User: What surface does my nanobody cover on this phage tail protein?

Target: MTEQPRHRLLVKHVTGRVLLDTGKTGESFTIHDGNGDTRLGEGEGSWKIRVTGVPTAVATEIIRLRDELNLFHFIEQPDAEPPVRKWWMYGKRRHPEIMENASAAELQITVDARAAYSNDAV

Starting nanobody: QVQLVESGGGLVQAGGSLRLSCAASRSFSYINVIGWYRQAPGKQRELVADISSGGSTDYADSVKGRFTIARDNAKNTAYLQMNSLKPEDTAVYYCNALYFEDEPGQLWGQGTQVTVSS

In silico complex, binder last:
């Protein structure tokens, strides 16, 4: 059992179809706020996600579906309470901005909202 | 496939009224918030009005007193009554829904043009 939490990024279409799941396919990613800080809060802002190792077909599909995305950041730590912390990242005022560097297999996604959530009822 | 279906936009003279409707194409387990944003060319999309499942409303300052939002939870439908329209209300109006099933999500409509002539 590792002591370090596992970070996972999911990019989903609004129908629930998974376009990218770094926990299954192993892409590396980072998330920064508008000041470049990796200690992330929540709310309205500029949330920059950089993903490397993205296959061209996957990047093309994400770009094509830009206006219909939901993004999720999970921090998985089985011994913690809760064992998975979850954030929803989405375009609140603007659709996500997406920049591709195809030669580097890199996708940069910028969204303007990040919200913690849990699956518990109210 | 879930989509938002918007209706009610169009061309109207200043001082006139329009009523927008927005409905989910199928039921969700729960839609938390539904409402409208608007975007004029070259401008950022801005919140116009939204309404929670419990009836809590939020309005942009520029539309308070002129616009009224309501919802029918059984139909997953929201209505925006827009009165005393001004040329500066001219924009594409996008329906938006925040929902929860297994996880939260956001849907946008395709947009409906509202044009207010002077």
């Amino acid at each position: 059992m590792t002591e370090q939490p596992r970070h996972r990024l999911l990019v989903k279409h609004v129908t629930g179809r998974v376009l990218l799941d770094t926990g299954k396919t192993g892409e590396s990613f980072t998330i920064h706020d508008g000041n470049g800080d990796t200690r992330l809060g929540e709310g309205e802002g500029s949330w920059k996600i950089r993903v490397t190792g993205v296959p061209t077909a996957v990047a093309t599909e994400i770009i094509r579906l830009r206006d219909e995305l939901n993004l999720f950041h999970f921090i998985e730590q089985p011994d913690a309470e809760p064992p998975v912390r979850k954030w929803w990242m989405y375009g609140k005022r603007r659709h996500p901005e997406i920049m591709e560097n195809a030669s580097a297999a890199e996708l940069q996604i910028t969204v303007d909202a990040r919200a913690a959530y849990s699956n518990d009822a109210v | 496939q879930v989509q938002l279906v918007e209706s009610g936009g169009g061309l109207v003279q200043a001082g006139g009224s329009l009523r927008l409707s927005c409905a989910a194409s199928r039921s969700f387990s729960y839609i938390n918030v539904i409402g409208w944003y608007r975007q004029a060319p070259g401008k950022q999309r801005e919140l116009v009005a939204d309404i929670s499942s419990g009836g809590s409303t939020d309005y942009a300052d520029s539309v308070k007193g002129r616009f009224t939002i309501a919802r029918d939870n059984a139909k997953n439908t929201a209505y925006l009554q827009m009165n005393s329209l001004k040329p500066e209300d001219t924009a594409v109006y996008y329906c938006n829904a925040l929902y929860f099933e297994d996880e939260p999500g956001q849907l946008w409509g395709q947009g409906t043009q509202v044009t207010v002539s002077s």

Advisor: It covers target strands bearing K12, N70, F72, W88 and Y90, plus loops around V14, H95 and Y117, mostly through its CDR3 loop. Every structure and outcome here is a model prediction, not a measurement. Each candidate edits the working design, the best binder so far.

User: Would a candidate with L98V, E103D and L107F outcompete the start?

Advisor: No, it is predicted to lose. Binder L98 and L107 originally touch target W88 and V14 respectively, while binder E103 forms a salt bridge with target K12. Shorter side chains at 98 and 103 may fall short, but no reliable pose shows this.

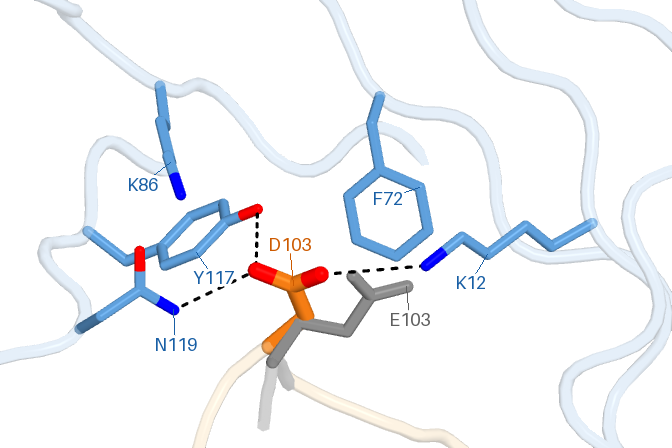
E103D near target K12, F72 and Y117, with the old side chain gray, the new orange and target residues blue. Throughout, dashed lines are the polar contacts of just the one model drawn; the text follows the consensus of the predictions, so the two can differ.

User: Say we engineer in L98P, Y99V and Q106R. Gain, loss or no real change?

Advisor: A large predicted loss, with no dependable pose. The original residues contact target W88, V14, N70, Y90 and G91. Proline may distort CDR3, though its effect is not isolated.

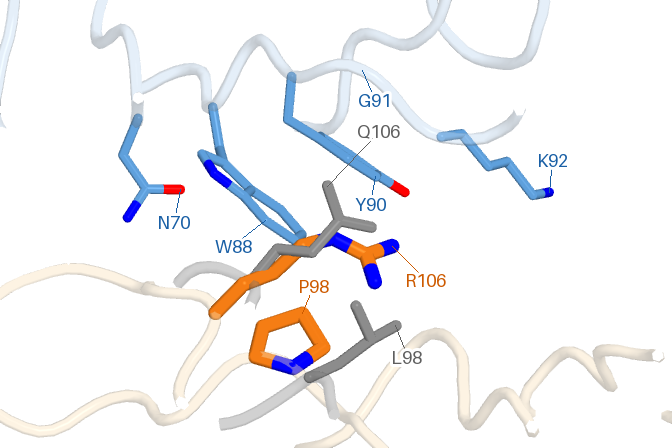
Q106R and L98P near target N70, W88 and Y90.

User: Are Y99F, F100Y and P104A harmful or helpful?

Advisor: Very harmful, the prediction suggests, and the binder's placement becomes uncertain. Binder P104 nestles against target F72, W88 and Y117, so alanine may sacrifice both packing and loop rigidity. The aromatic swaps could also contribute.

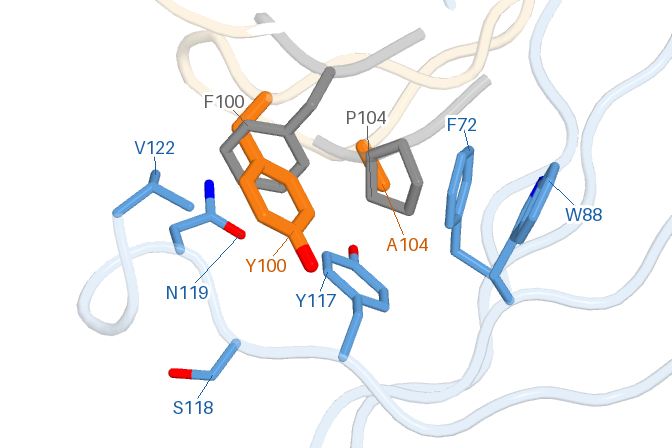
P104A and F100Y near target F72, W88 and Y117.

User: Where does D102G with G105D stand against the working design?

Advisor: Far behind, as modelled, without a trustworthy pose. Binder D102 hydrogen-bonds through its backbone to target N119, and binder G105 grazes target N70 and W88. Adding one glycine and removing another may change how the loop bends.

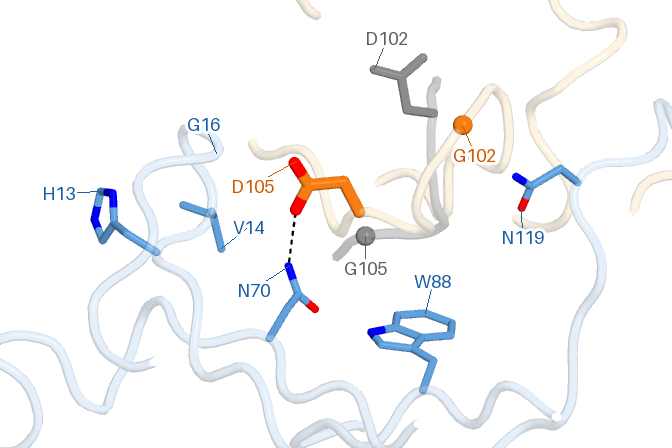
G105D and D102G near target N70, W88 and N119.

User: Would V33L, D58Y and Q106R outcompete the working design?

Advisor: Yes, they are predicted to, and all three carry forward. From previously idle positions, binder L33 and Y58 reach target K92 and R93 respectively. Binder R106 gives up packing against target Y90 but adds a hydrogen bond to the target's K92 backbone.

The pose shifts too: binder Y37 and D50 engage target R93, and binder R45 leaves target H95 for a salt bridge with target E68. The broader footprint may explain the gain, but no single edit earns the credit.

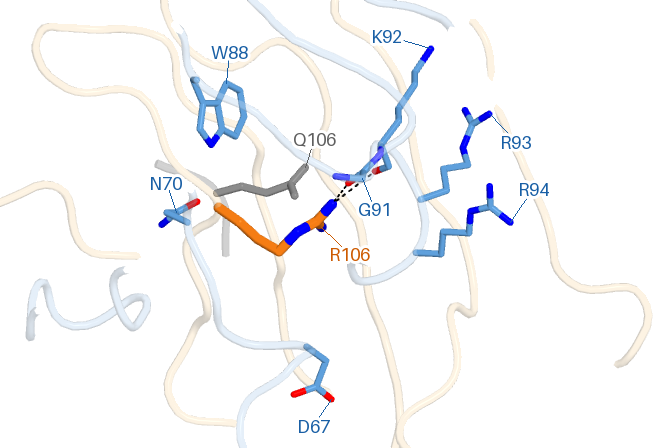
Q106R near target N70, G91 and K92.

User: Say we add L33F and F100A. Gain, loss or no change?

Advisor: A predicted loss. Binder position 33 still touches target K92, but A100 abandons phenylalanine's contacts with target W88 and A115. The missing ring seems the likelier cause.

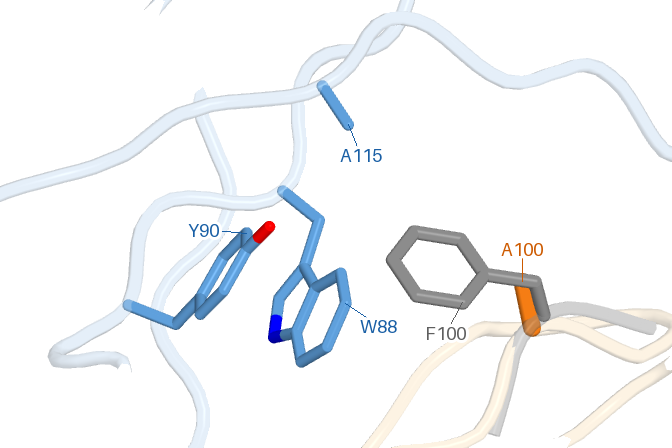
F100A near target W88, Y90 and A115.

User: Are N32D and R106Y harmful or helpful?

Advisor: Helpful, by prediction, and both join the working design. Binder Y106 lays its ring against target W88, Y90, H95 and P96, keeping the hydrogen bonds to target N70 and G91. Binder D32 only brushes target K92, though their charges are complementary. Either edit could contribute.

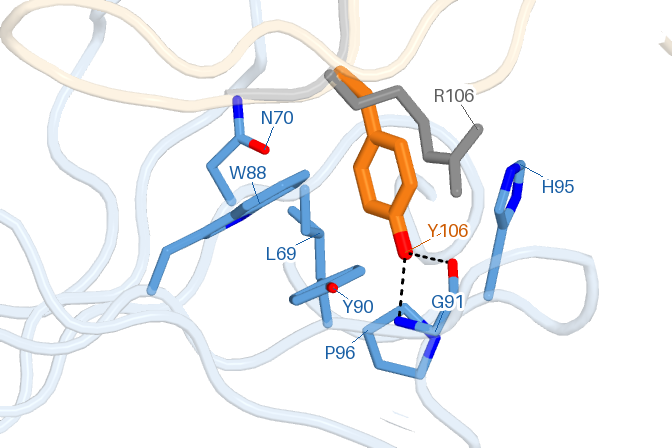
R106Y near target W88, Y90, H95 and P96.

User: Where does a candidate with Y99E and G105D stand?

Advisor: Far behind in predicted binding, with no settled pose. Both original residues merely skim target W88, so lost contacts explain little. Acids beside that ring may be costly.

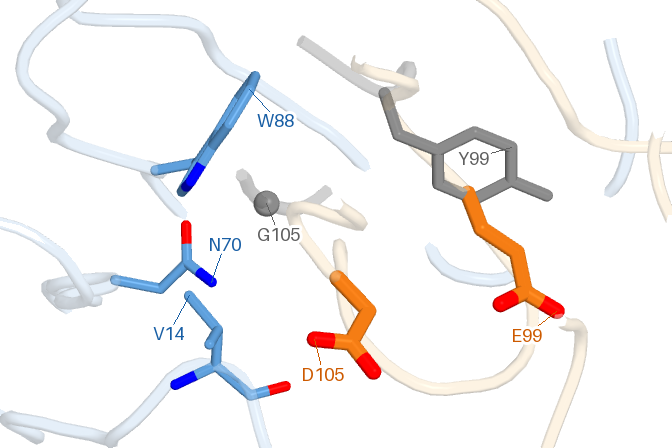
G105D and Y99E near target V14, N70 and W88.

User: Would G105Q with Y106W outcompete the working design?

Advisor: No, it is expected to lose badly, and its placement is unclear. Tryptophan may be too bulky for tyrosine's niche by target Y90 and P96, although glutamine could share the blame.

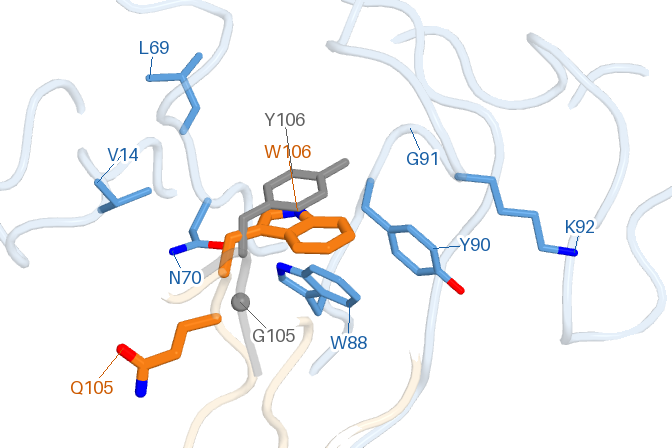
Y106W and G105Q near target N70, W88 and Y90.

User: Say we introduce L33D and Y106R. Gain, loss or neither?

Advisor: A large computed loss. Binder D33 gains a salt bridge with target K92, but leucine's packing against target K92 and R93 disappears, as do the tyrosine's ring contacts. The charge pair apparently cannot replace that nonpolar surface.

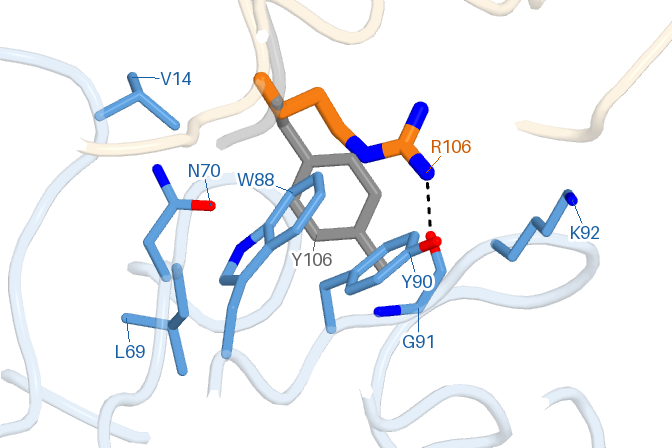
Y106R near target N70, Y90 and G91.

User: Are Y58N and Y106R harmful or helpful?

Advisor: Neither, apparently: predicted binding is about level, so the working design stays. Binder N58 still touches target R93, while binder R106 trades ring packing for a hydrogen bond to the target's K92 backbone. Tyrosine at 106 therefore looks replaceable here.

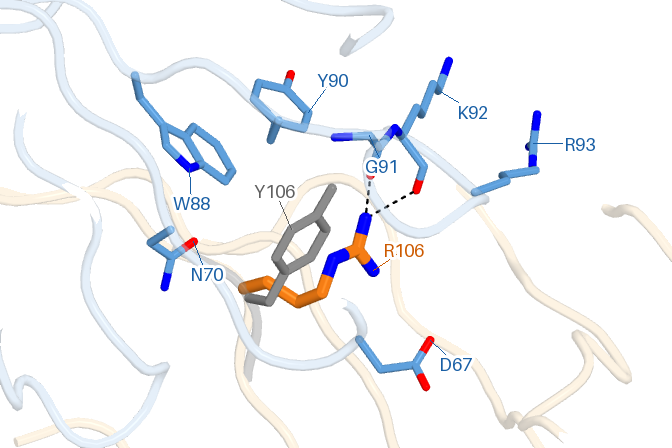
Y106R near target G91, K92 and R93.

User: Where do F100L, D102R and Y106R leave the binder?

Advisor: Far behind, as modelled. Binder L100 keeps target W88 but loses Y90 and A115, and binder R102 drops the hydrogen bond to target N119. Since the previous candidate tolerates Y106R, the other two edits are likelier culprits.

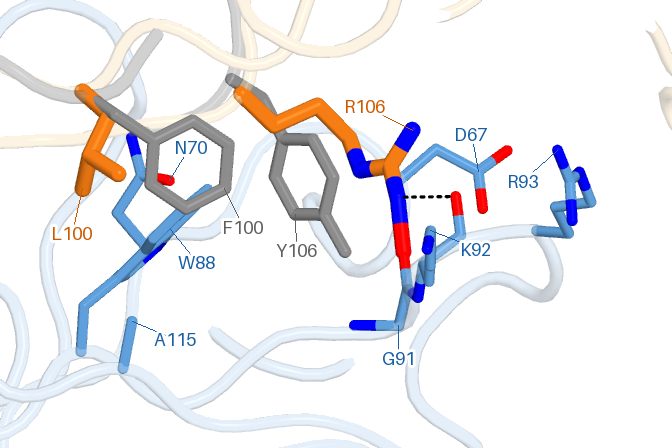
Y106R and F100L near target W88, K92 and A115.

User: Would G105R alone outcompete the working design?

Advisor: Yes, it is predicted to, and it carries forward. Like glycine, arginine only grazes target N70 and W88, so its own contacts do not explain the gain. Elsewhere, binder N96 gains a hydrogen bond to target H95 and binder E103 meets target Y117, while binder P104 leaves target F72. The loop may be settling differently.

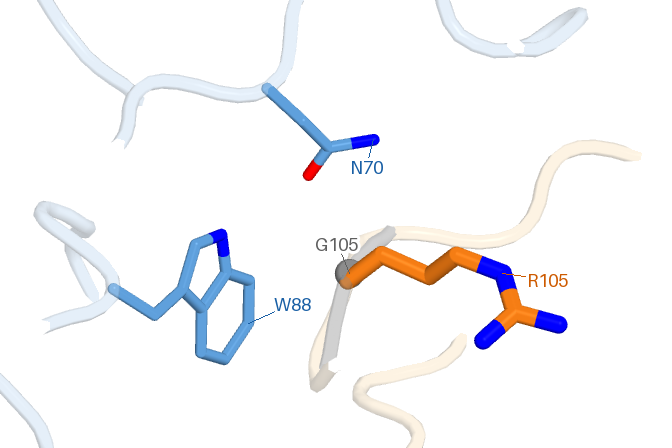
G105R near target N70 and W88.

User: Say we make P104I and Y106R. Gain, loss or no change?

Advisor: A large predicted loss, leaving no credible pose. Binder P104 rests against target W88 and Y117. Both candidates replacing it fare badly, suggesting its rigid ring matters, though neither isolates it.

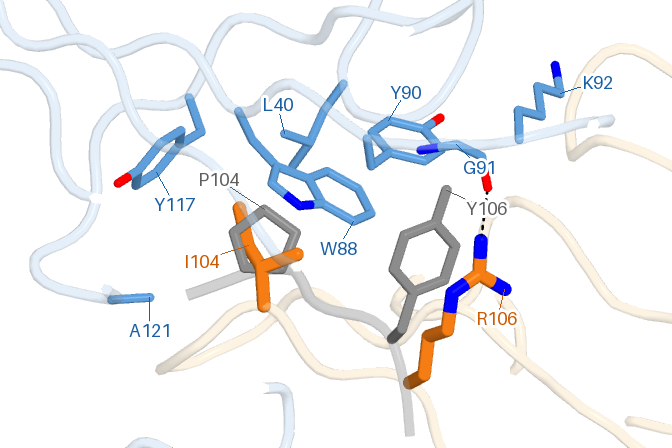
Y106R and P104I near target W88, Y90 and Y117.

User: Are L98Q and Y106T harmful or helpful?

Advisor: Very harmful, by prediction. Binder Q98 keeps target W88 but loses Y90 and K92, and binder T106 no longer reaches target H95 or P96. The pose shifts and binder L33 loses its packing, plausibly because a more polar 98 and a smaller 106 anchor poorly.

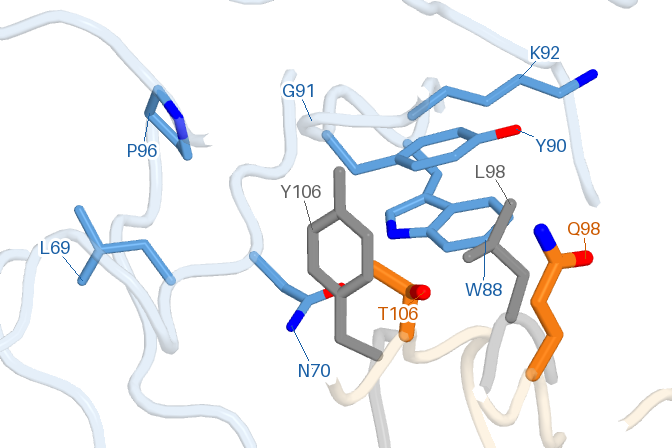
Y106T and L98Q near target W88, Y90 and P96.

User: Where does D50V with D102K stand?

Advisor: Far behind in the prediction, with no reliable placement. Valine cannot form binder D50's salt bridge with target R93, and lysine replaces the aspartate that hydrogen-bonds to target N119. Either could be responsible.

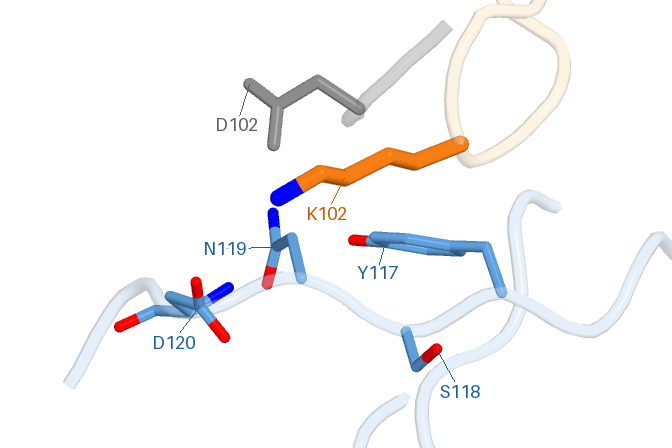
D102K near target Y117, N119 and D120, with the candidate laid onto the working design's pose.

User: Would L33D, L98F and D102S outcompete the working design?

Advisor: No, they are expected to lose heavily, and the new contacts are uncertain. Between them, the two leucines cover target W88, Y90, K92 and R93. Aspartate may forfeit packing, phenylalanine may crowd the site, and serine may miss target N119.

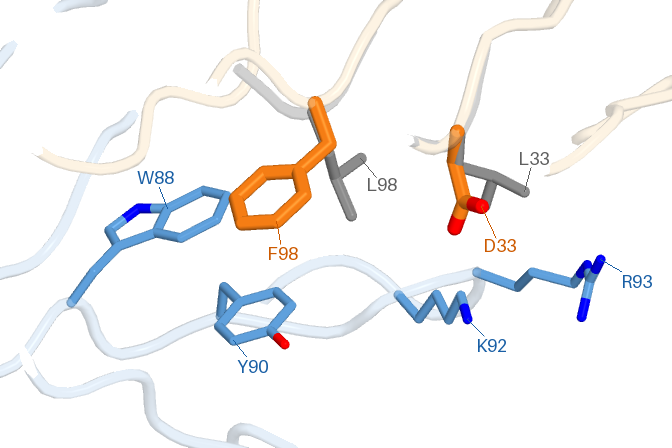
L98F and L33D near target W88, Y90, K92 and R93, with the candidate laid onto the working design's pose.

User: Which design is best overall?

Advisor: The one carrying N32D, V33L, D58Y, G105R and Q106Y relative to the start. Its predicted binding is far better, and its interface is modelled with confidence.

Final nanobody: QVQLVESGGGLVQAGGSLRLSCAASRSFSYIDLIGWYRQAPGKQRELVADISSGGSTYYADSVKGRFTIARDNAKNTAYLQMNSLKPEDTAVYYCNALYFEDEPRYLWGQGTQVTVSS

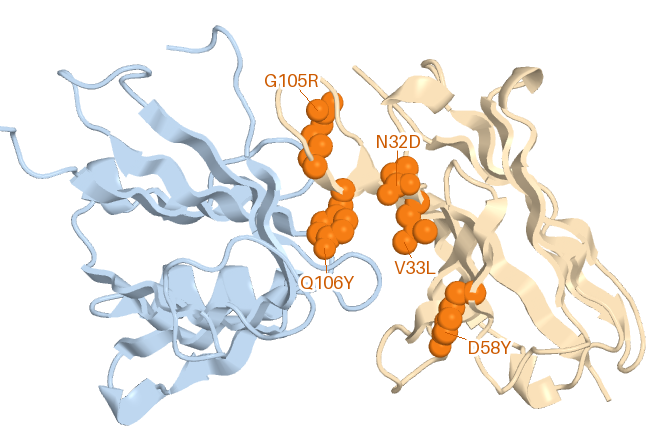
The whole final complex, with the target pale blue, the binder pale orange and side chains that differ from the start as orange spheres.

User: What does this target want from a binder?

Advisor: The predictions favor nonpolar and aromatic cover for target W88, Y90 and Y117, supplied by binder L98, F100, P104 and Y106. Arginine can serve at 106 in some combinations, and it beats glycine at 105.

Around target K92 and R93, they favor packing from binder L33 and Y58 together with negative charge from binder D32 and D50. Polar links complete the interface: binder E103 to target K12, binder R45 to target E68, binder D102 to target N119, and binder Y37 and N96 to target H95.

They disfavor replacing binder L98, P104 or the acids at 50, 102 and 103, shrinking F100, placing aspartate at 33 or 105, and using threonine or tryptophan at 106. These cautions come from combined edits, so each remains an inference.